A tryptophan, the middle one of three in the N-terminal helical stretch of a putative O-methyltransferase, offered a broad aromatic surface to an 89-residue minibinder. Nearby lay a strand with backbone groups available for pairing, and several lysines and arginines. The structures described here were computed rather than measured, as was every judgement of whether a substitution helped, harmed or maintained binding.

Target sequence: MNLKNSLRIFQWKFWMYRGLKKLLRQTKRRDNPVIKINKAVYETIYNRISPEEKTWINKIEKIRTNLNADKTPVSIVDFGAGKPDSKRSEEVMVEGITHSATIAETCKIASKPPVWALLLFKLIREFKPQTAIELGTCLGISASYQAVAQRINQQGRLITLEGSGEIAELAKKNFESLRLDNVSVITGRFNDTLPAILETNHPIDYVFIDGHHDEQATVAYFENLLPYLSPQSLLVFDDISWSKGMRKAWEKIIRDKNVKLAVDLKMVGICLISISSPQTS

Starting binder sequence: MEKYRRLRFSFFGITVTVNLTDEELKEIARELEKVSSSRFSRRFKIALKRGDFDAIDRLIDRLAEKVEEDPSSAPLFFLLLSLISELFD

Here is the predicted structure of the unmutated complex.
Amino acid sequence: MNLKNSLRIFQWKFWMYRGLKKLLRQTKRRDNPVIKINKAVYETIYNRISPEEKTWINKIEKIRTNLNADKTPVSIVDFGAGKPDSKRSEEVMVEGITHSATIAETCKIASKPPVWALLLFKLIREFKPQTAIELGTCLGISASYQAVAQRINQQGRLITLEGSGEIAELAKKNFESLRLDNVSVITGRFNDTLPAILETNHPIDYVFIDGHHDEQATVAYFENLLPYLSPQSLLVFDDISWSKGMRKAWEKIIRDKNVKLAVDLKMVGICLISISSPQTS
Amino acid sequence: MEKYRRLRFSFFGITVTVNLTDEELKEIARELEKVSSSRFSRRFKIALKRGDFDAIDRLIDRLAEKVEEDPSSAPLFFLLLSLISELFD
């Protein structure tokens, strides 16, 4: 990046900061979801973390550091697409592929980097979802960020789904070490576990989709979620540029009439859902 | 049936898509005219009156490019975001 580009980015950040401050002074706009998204993205970019937030985030990051050093083997069941742009048959994705890795390898590959975990955290801080779902617990790093945000909000709970039993048990231990009592882990293939979760916990205010990385599966999750969502809700899609299939899924989803606003951050996609009342005509 | 116009613009590696009805677009144009005399506001109104949605897309793309090149255009961009946000009541 040359000096001219660095100066333009700094000026953009300065003007973005000034514009956001002006909008945030207007209390009547605090419940505006577009303003909430803008604020969450802004605070993530500028690392705007309060002392209370930082205390929790440091605890989670210490867990990540320990996990990144843990050479203990773990058995993993992978229901996803595997490598980018590779294709697995539907039968393989239904049955899953079992392989062995260390906890460190798993954490390095699958845990959300701090900046993206902070974005999820800030979105929950702003939207204050009562019922949040995560598809893809892994070792619980992103779930810890999200559940801590709900703890600081003093409301809401997270239901996180994980296909791999050994991984799910490690995530539970991590939640216990943080003393998080507002997160529940559900183990099993998403197609087997998600329908009952939606039926018994609706309306759903927030969903983080971080599983499978397959075009058809991602679109299906979006379509299956819609009947259970709150009239204003947030869907966050991980790894929307991971493969051509994920790009196709993202482009299809954002064309849906219920997606009022979509923010493409290349690695993560944010959809503001707006569902109208049933038609009477 | 409901017809949605998808407006898409990108700046600093961020792409935003907003799905707006024709009525929502007309409301944005009316409010923009009231509070701005900029060249962007006039061209937006003209393009909307002609039903020239390709011109509207190009205008928004140029605004985003201007914010990347000269961040002093950011206030107009925030005005546009504010007007869009008012549609959520």

The binder paired its second strand with the target's Lys260 to Asp264 and laid its fourth helix across the target's Trp15, Met16 and Val34. All substitutions were made in the binder, each variant being built on the running best and compared with it.

The first variant had lysine in place of Asn19, a strand residue hydrogen-bonded to the target backbone at Ile254, Val259 and Lys260. The model found no real difference, and the starting design was kept. Lysine preserved the bonds to Lys260 and exchanged the others for one to the backbone of Lys257, suggesting that strand pairing mattered more than this side chain.

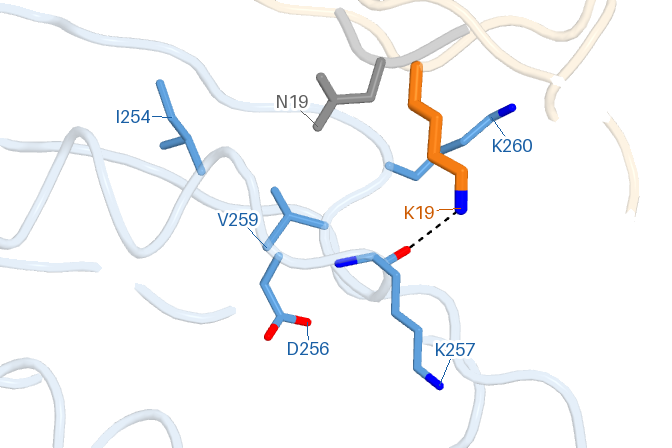
Lysine in place of Asn19 near the target's Lys257, Val259 and Lys260, with the old side chain gray, the new one orange and target residues blue. Here and below, any dashes link polar atoms that lie close in one sampled model; only those that persist from model to model count as bonds in the text.

Isoleucine in place of Thr15, which paired with the target's Asp264, was combined with aspartate in place of Phe88, which rested against the target's Pro33, Val34, Lys260 and Leu272. This variant was inferior by the score and could not be placed reliably on the target. A charge would be expected to suit that largely nonpolar patch poorly, although either substitution could have been responsible.

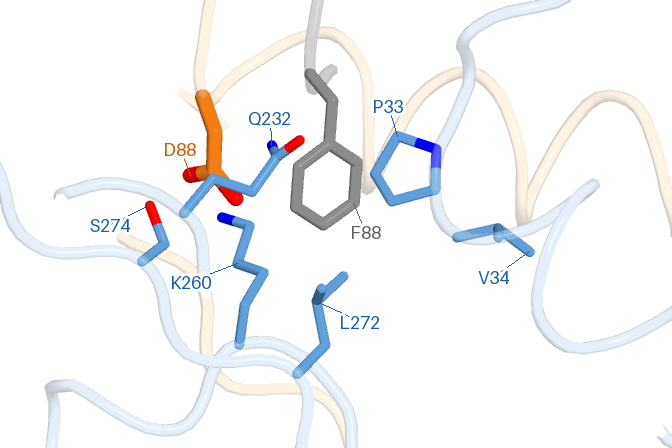
Aspartate in place of Phe88, with the target's Pro33, Val34, Lys260 and Leu272.

Tryptophan in place of Phe88 was then tried with arginine in place of Tyr4, which lay against the target's Lys257. By the model, binding became less likely, again without a dependable arrangement of the complex. The larger ring may have fitted badly, or the arginine may have been repelled by the lysine.

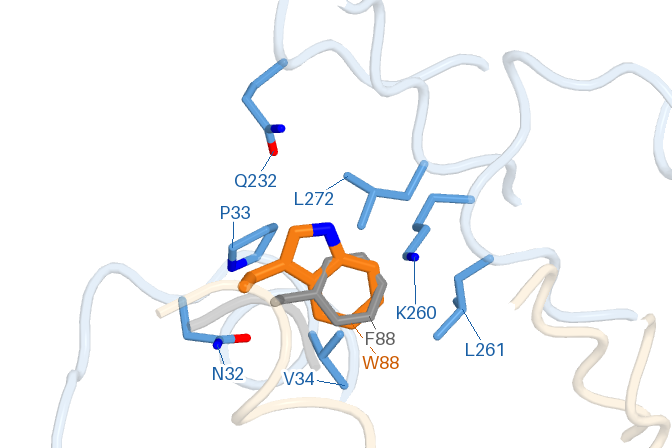
Tryptophan in place of Phe88, beside the target's Pro33, Val34 and Leu272.

Another variant carried threonine in place of Val16, leucine in place of Glu24 and phenylalanine in place of Ser85. On the target, the valine had touched Leu261, the glutamate had formed a salt bridge with Lys260, and the serine had met Asn32 and Val34. The result was far inferior by the score, and its position was uncertain. Leucine could not have maintained the salt bridge, but the separate costs remained unknown.

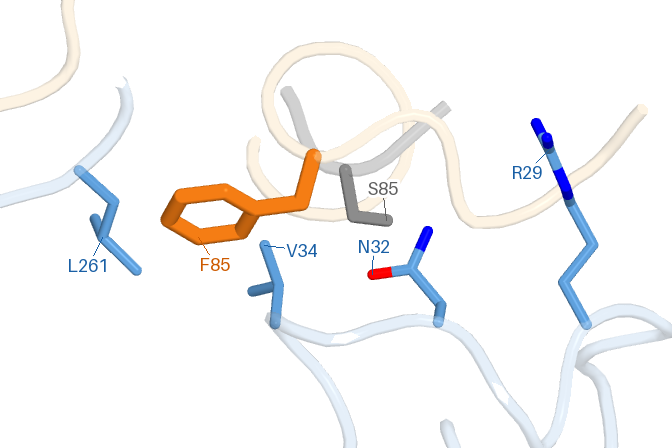
Phenylalanine in place of Ser85, near the target's Asn32 and Val34.

Leucine in place of Ser85 was accompanied by leucine in place of Pro71, which touched the target's Gln11, Trp12 and Trp15, and arginine in place of Glu86, the salt-bridge partner of the target's Arg29. This variant was about as likely to bind as the starting design, by the model, and was not adopted. Leu71 retained only Trp15 and Arg86 found no stable partner, while Leu85 reached the target's Leu23. The added nonpolar contact may have offset the losses.

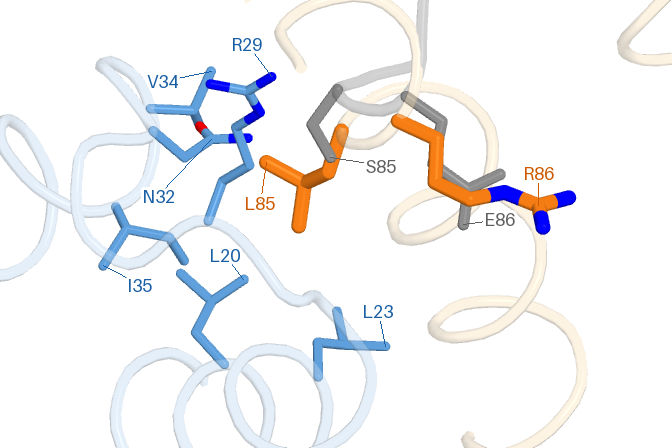
Leucine in place of Ser85 and arginine in place of Glu86, with the target's Leu23, Arg29, Asn32 and Val34.

Tryptophan in place of Phe78, which lay on the target's Met16 and Gly19, came with arginine in place of Glu65, which had no lasting target contact. The pair proved superior by the score and became the running best. Arg65 also stayed clear of the target, whereas Trp78 extended the contact to Leu23. A broad ring plausibly suited the space left by the target's glycine, though neither substitution was tested alone.

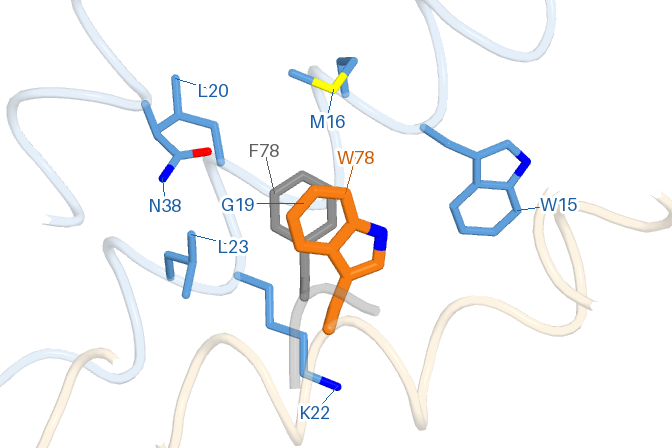
Tryptophan in place of Phe78, facing the target's Met16, Gly19 and Leu23.

The next variant introduced tyrosine in place of Pro75, aspartate in place of Leu79 and alanine in place of Ser85. The proline and leucine had only grazed the target's Lys22, and the serine had contacted Asn32 and Val34. By the model, this design was far more likely to bind, and all three substitutions were carried forward. Asp79 formed a salt bridge with Lys22, Ala85 kept the serine's partners, and Tyr75 made no persistent contact. The charge pair offered one explanation, but removing a helical proline and adding helix-favoring alanine might also have contributed.

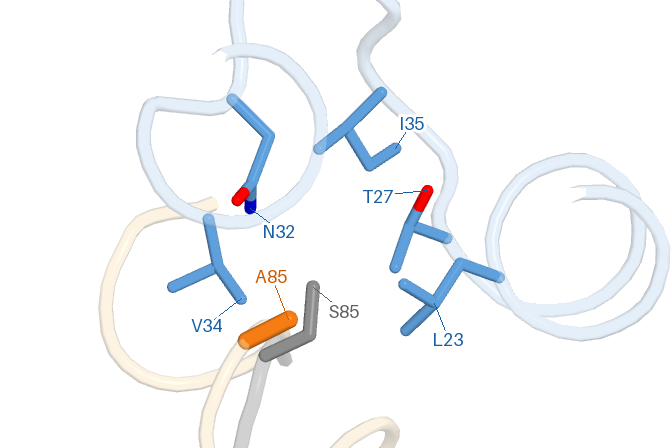
Alanine in place of Ser85, beside the target's Asn32 and Val34.

Serine in place of Ala74 altered a residue that by then only brushed the target's Trp15. The score placed this variant above the running best, which it replaced. Serine touched the tryptophan just as lightly, so the contacts did not explain the gain.

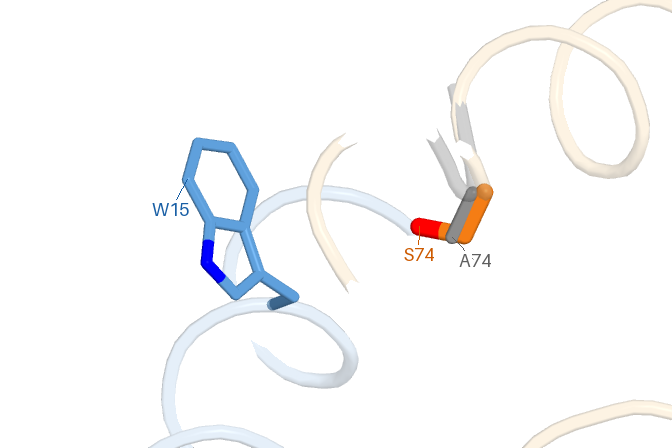
Serine in place of Ala74, next to the target's Trp15.

Serine in place of Arg6, which lay along the target's Arg255 and hydrogen-bonded to its backbone, was paired with leucine in place of Phe88, still seated in its nonpolar patch. The combination was less likely to bind, by the model. Ser6 scarcely reached Arg255, and Leu88 kept only Lys260, so either shorter side chain could have contributed to the decline.

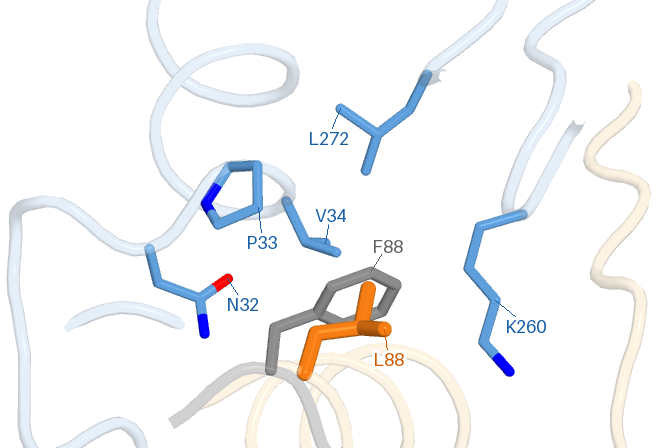
Leucine in place of Phe88, with the target's Pro33, Val34, Lys260 and Leu272.

Leucine in place of Phe88 was also examined alone. It was inferior by the score. The leucine touched the target's Pro33 and Lys260 but lost Val34 and Leu272, suggesting that hydrophobicity was insufficient without the ring's reach across the patch.

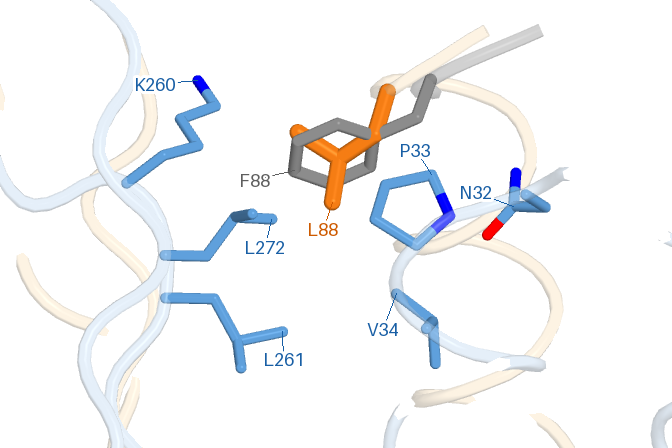
Leucine in place of Phe88 as a single substitution, among the target's Pro33, Val34, Lys260 and Leu272.

Leucine in place of Phe88 was next joined by valine in place of Ile14, which touched the target's Leu265, and aspartate in place of Tyr75, which had no steady partner. The score was essentially level, and the running best was retained. Leu88 again missed the target's Val34 and Leu272, though it gained a backbone hydrogen bond with Gln232, and Val14 touched Trp12 as well as Leu265. Asp75 formed salt bridges with the target's Arg18 and Lys22, which may have compensated for the missing ring.

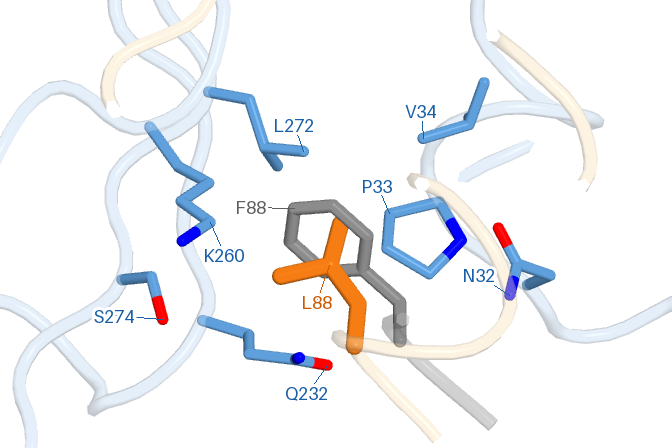
Leucine in place of Phe88, near the target's Pro33, Gln232 and Lys260.

A further variant had leucine in place of Phe12, leucine in place of Ile14 and glycine in place of Ala85. The phenylalanine, in a loop, had covered the target's Trp12, Trp15 and Met16, while the isoleucine met Leu265 and the alanine Asn32 and Val34. Binding was much less likely, by the model. Leu12 lost Met16 and Gly85 hardly touched the target, although Leu14 added Trp12 and Val263. Poorer coverage and a helix loosened by glycine were both plausible causes.

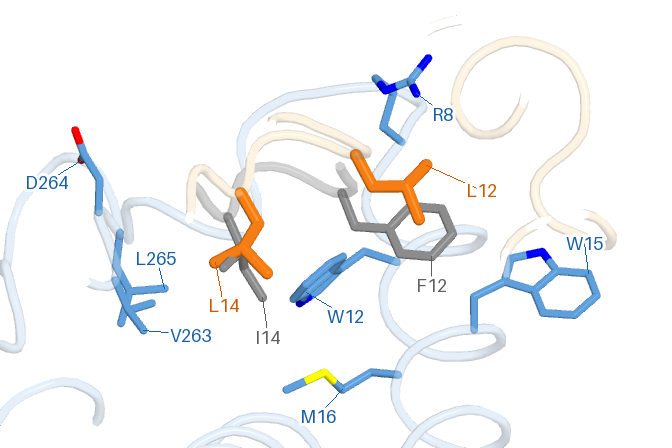
Leucine in place of both Phe12 and Ile14, with the target's Trp12, Trp15, Met16 and Leu265.

Valine in place of Ile14 and leucine in place of Phe88 were then tested with Tyr75 left intact. By the score, this design was inferior to the running best. Val14 again met the target's Trp12 and Leu265, and Leu88 held only Lys260. Since the same pair had drawn level when Asp75 was present, the aspartate appeared to have supplied the compensation.

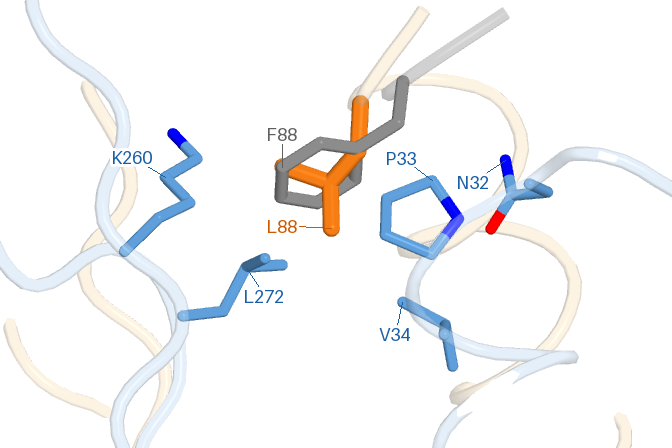
Leucine in place of Phe88, beside the target's Val34, Lys260 and Leu272.

Leucine in place of Phe12, the ring on the target's tryptophans, was combined with valine in place of Ile14, the neighbor of the target's Leu265. The model rated this variant far less likely to bind. Leu12 shifted toward the target's Gln11 and again lost Met16, while Val14 kept Leu265. Because the valine had added no evident penalty alongside Leu88, loss of the aromatic ring was the likelier cause.

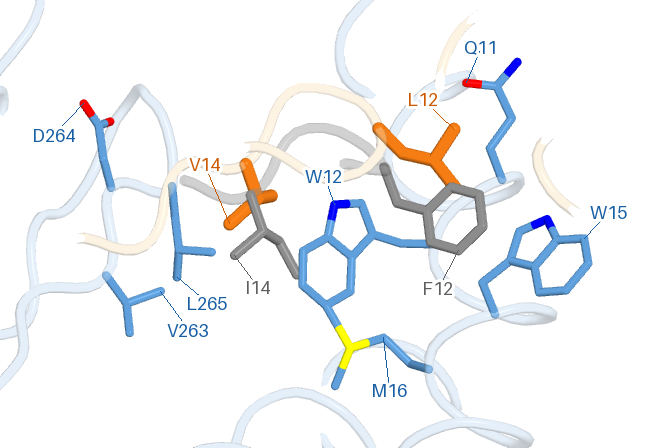
Leucine in place of Phe12 and valine in place of Ile14, with the target's Gln11, Trp12, Trp15 and Leu265.

Isoleucine in place of Val16, which touched the target's Leu261, was tried with aspartate in place of Glu24, the partner of the target's Lys260. This pair was markedly inferior by the score. Ile16 kept Leu261 and added Val263, but Asp24 lost the salt bridge. Aspartate was probably too short, although the bulkier isoleucine might also have disturbed the fit.

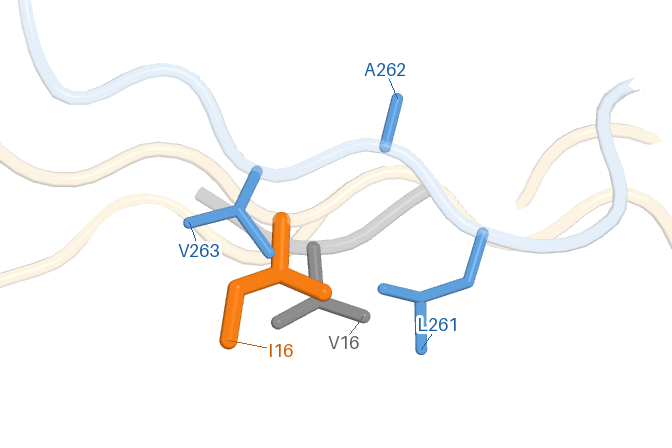
Isoleucine in place of Val16, against the target's Leu261 and Val263.

Proline in place of Phe12, with its contacts to the target's tryptophans and Met16, was paired with tyrosine in place of Leu20, which only skirted the target's Lys260. By the model, the variant was much less likely to bind. Tyr20 remained peripheral, and Pro12 made only glancing contact with the target's Arg8 and Trp12, again pointing to the missing ring.

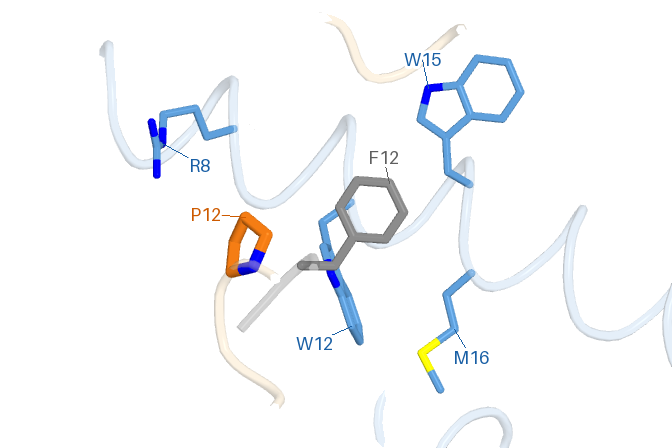
Proline in place of Phe12, near the target's Arg8, Trp12, Trp15 and Met16.

The best design overall was the one completed by Ser74, which also carried Arg65, Tyr75, Trp78, Asp79 and Ala85. It was far superior to the starting design by the score, and its interface was predicted with confidence.

Final binder sequence: MEKYRRLRFSFFGITVTVNLTDEELKEIARELEKVSSSRFSRRFKIALKRGDFDAIDRLIDRLARKVEEDPSSSYLFWDLLSLIAELFD

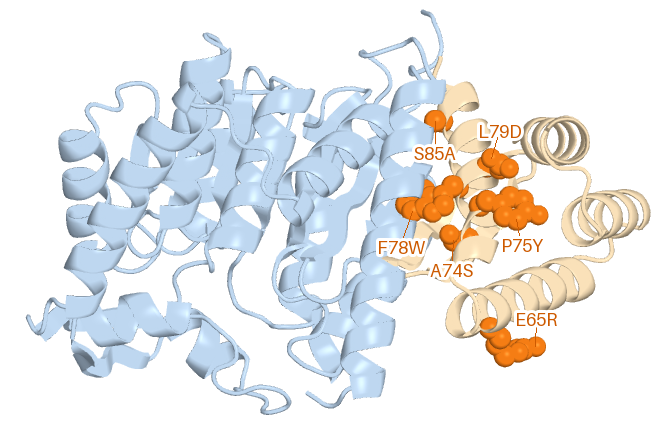
The final complex, with the target pale blue, the binder pale orange and the side chains that differ from the start as orange spheres.

The predictions favored a binder strand paired with the target's Lys260, Ala262 and Asp264, supported by aromatic side chains: Phe12 on the target's Trp12, Trp15 and Met16, Trp78 over Met16 and Gly19, and Phe88 across Pro33, Val34, Lys260 and Leu272. They also favored acidic residues able to reach the target's basic ones, namely Glu24 for Lys260 and Asp79 for Lys22, with Asp75 helpful in one background. Serine was preferred to alanine at binder position 74, while positions 19 and 85 allowed some variety. The predictions argued against giving up phenylalanine at positions 12 or 88 and against shortening or removing the acid at position 24, although only leucine at 88 was shown to be unfavorable on its own.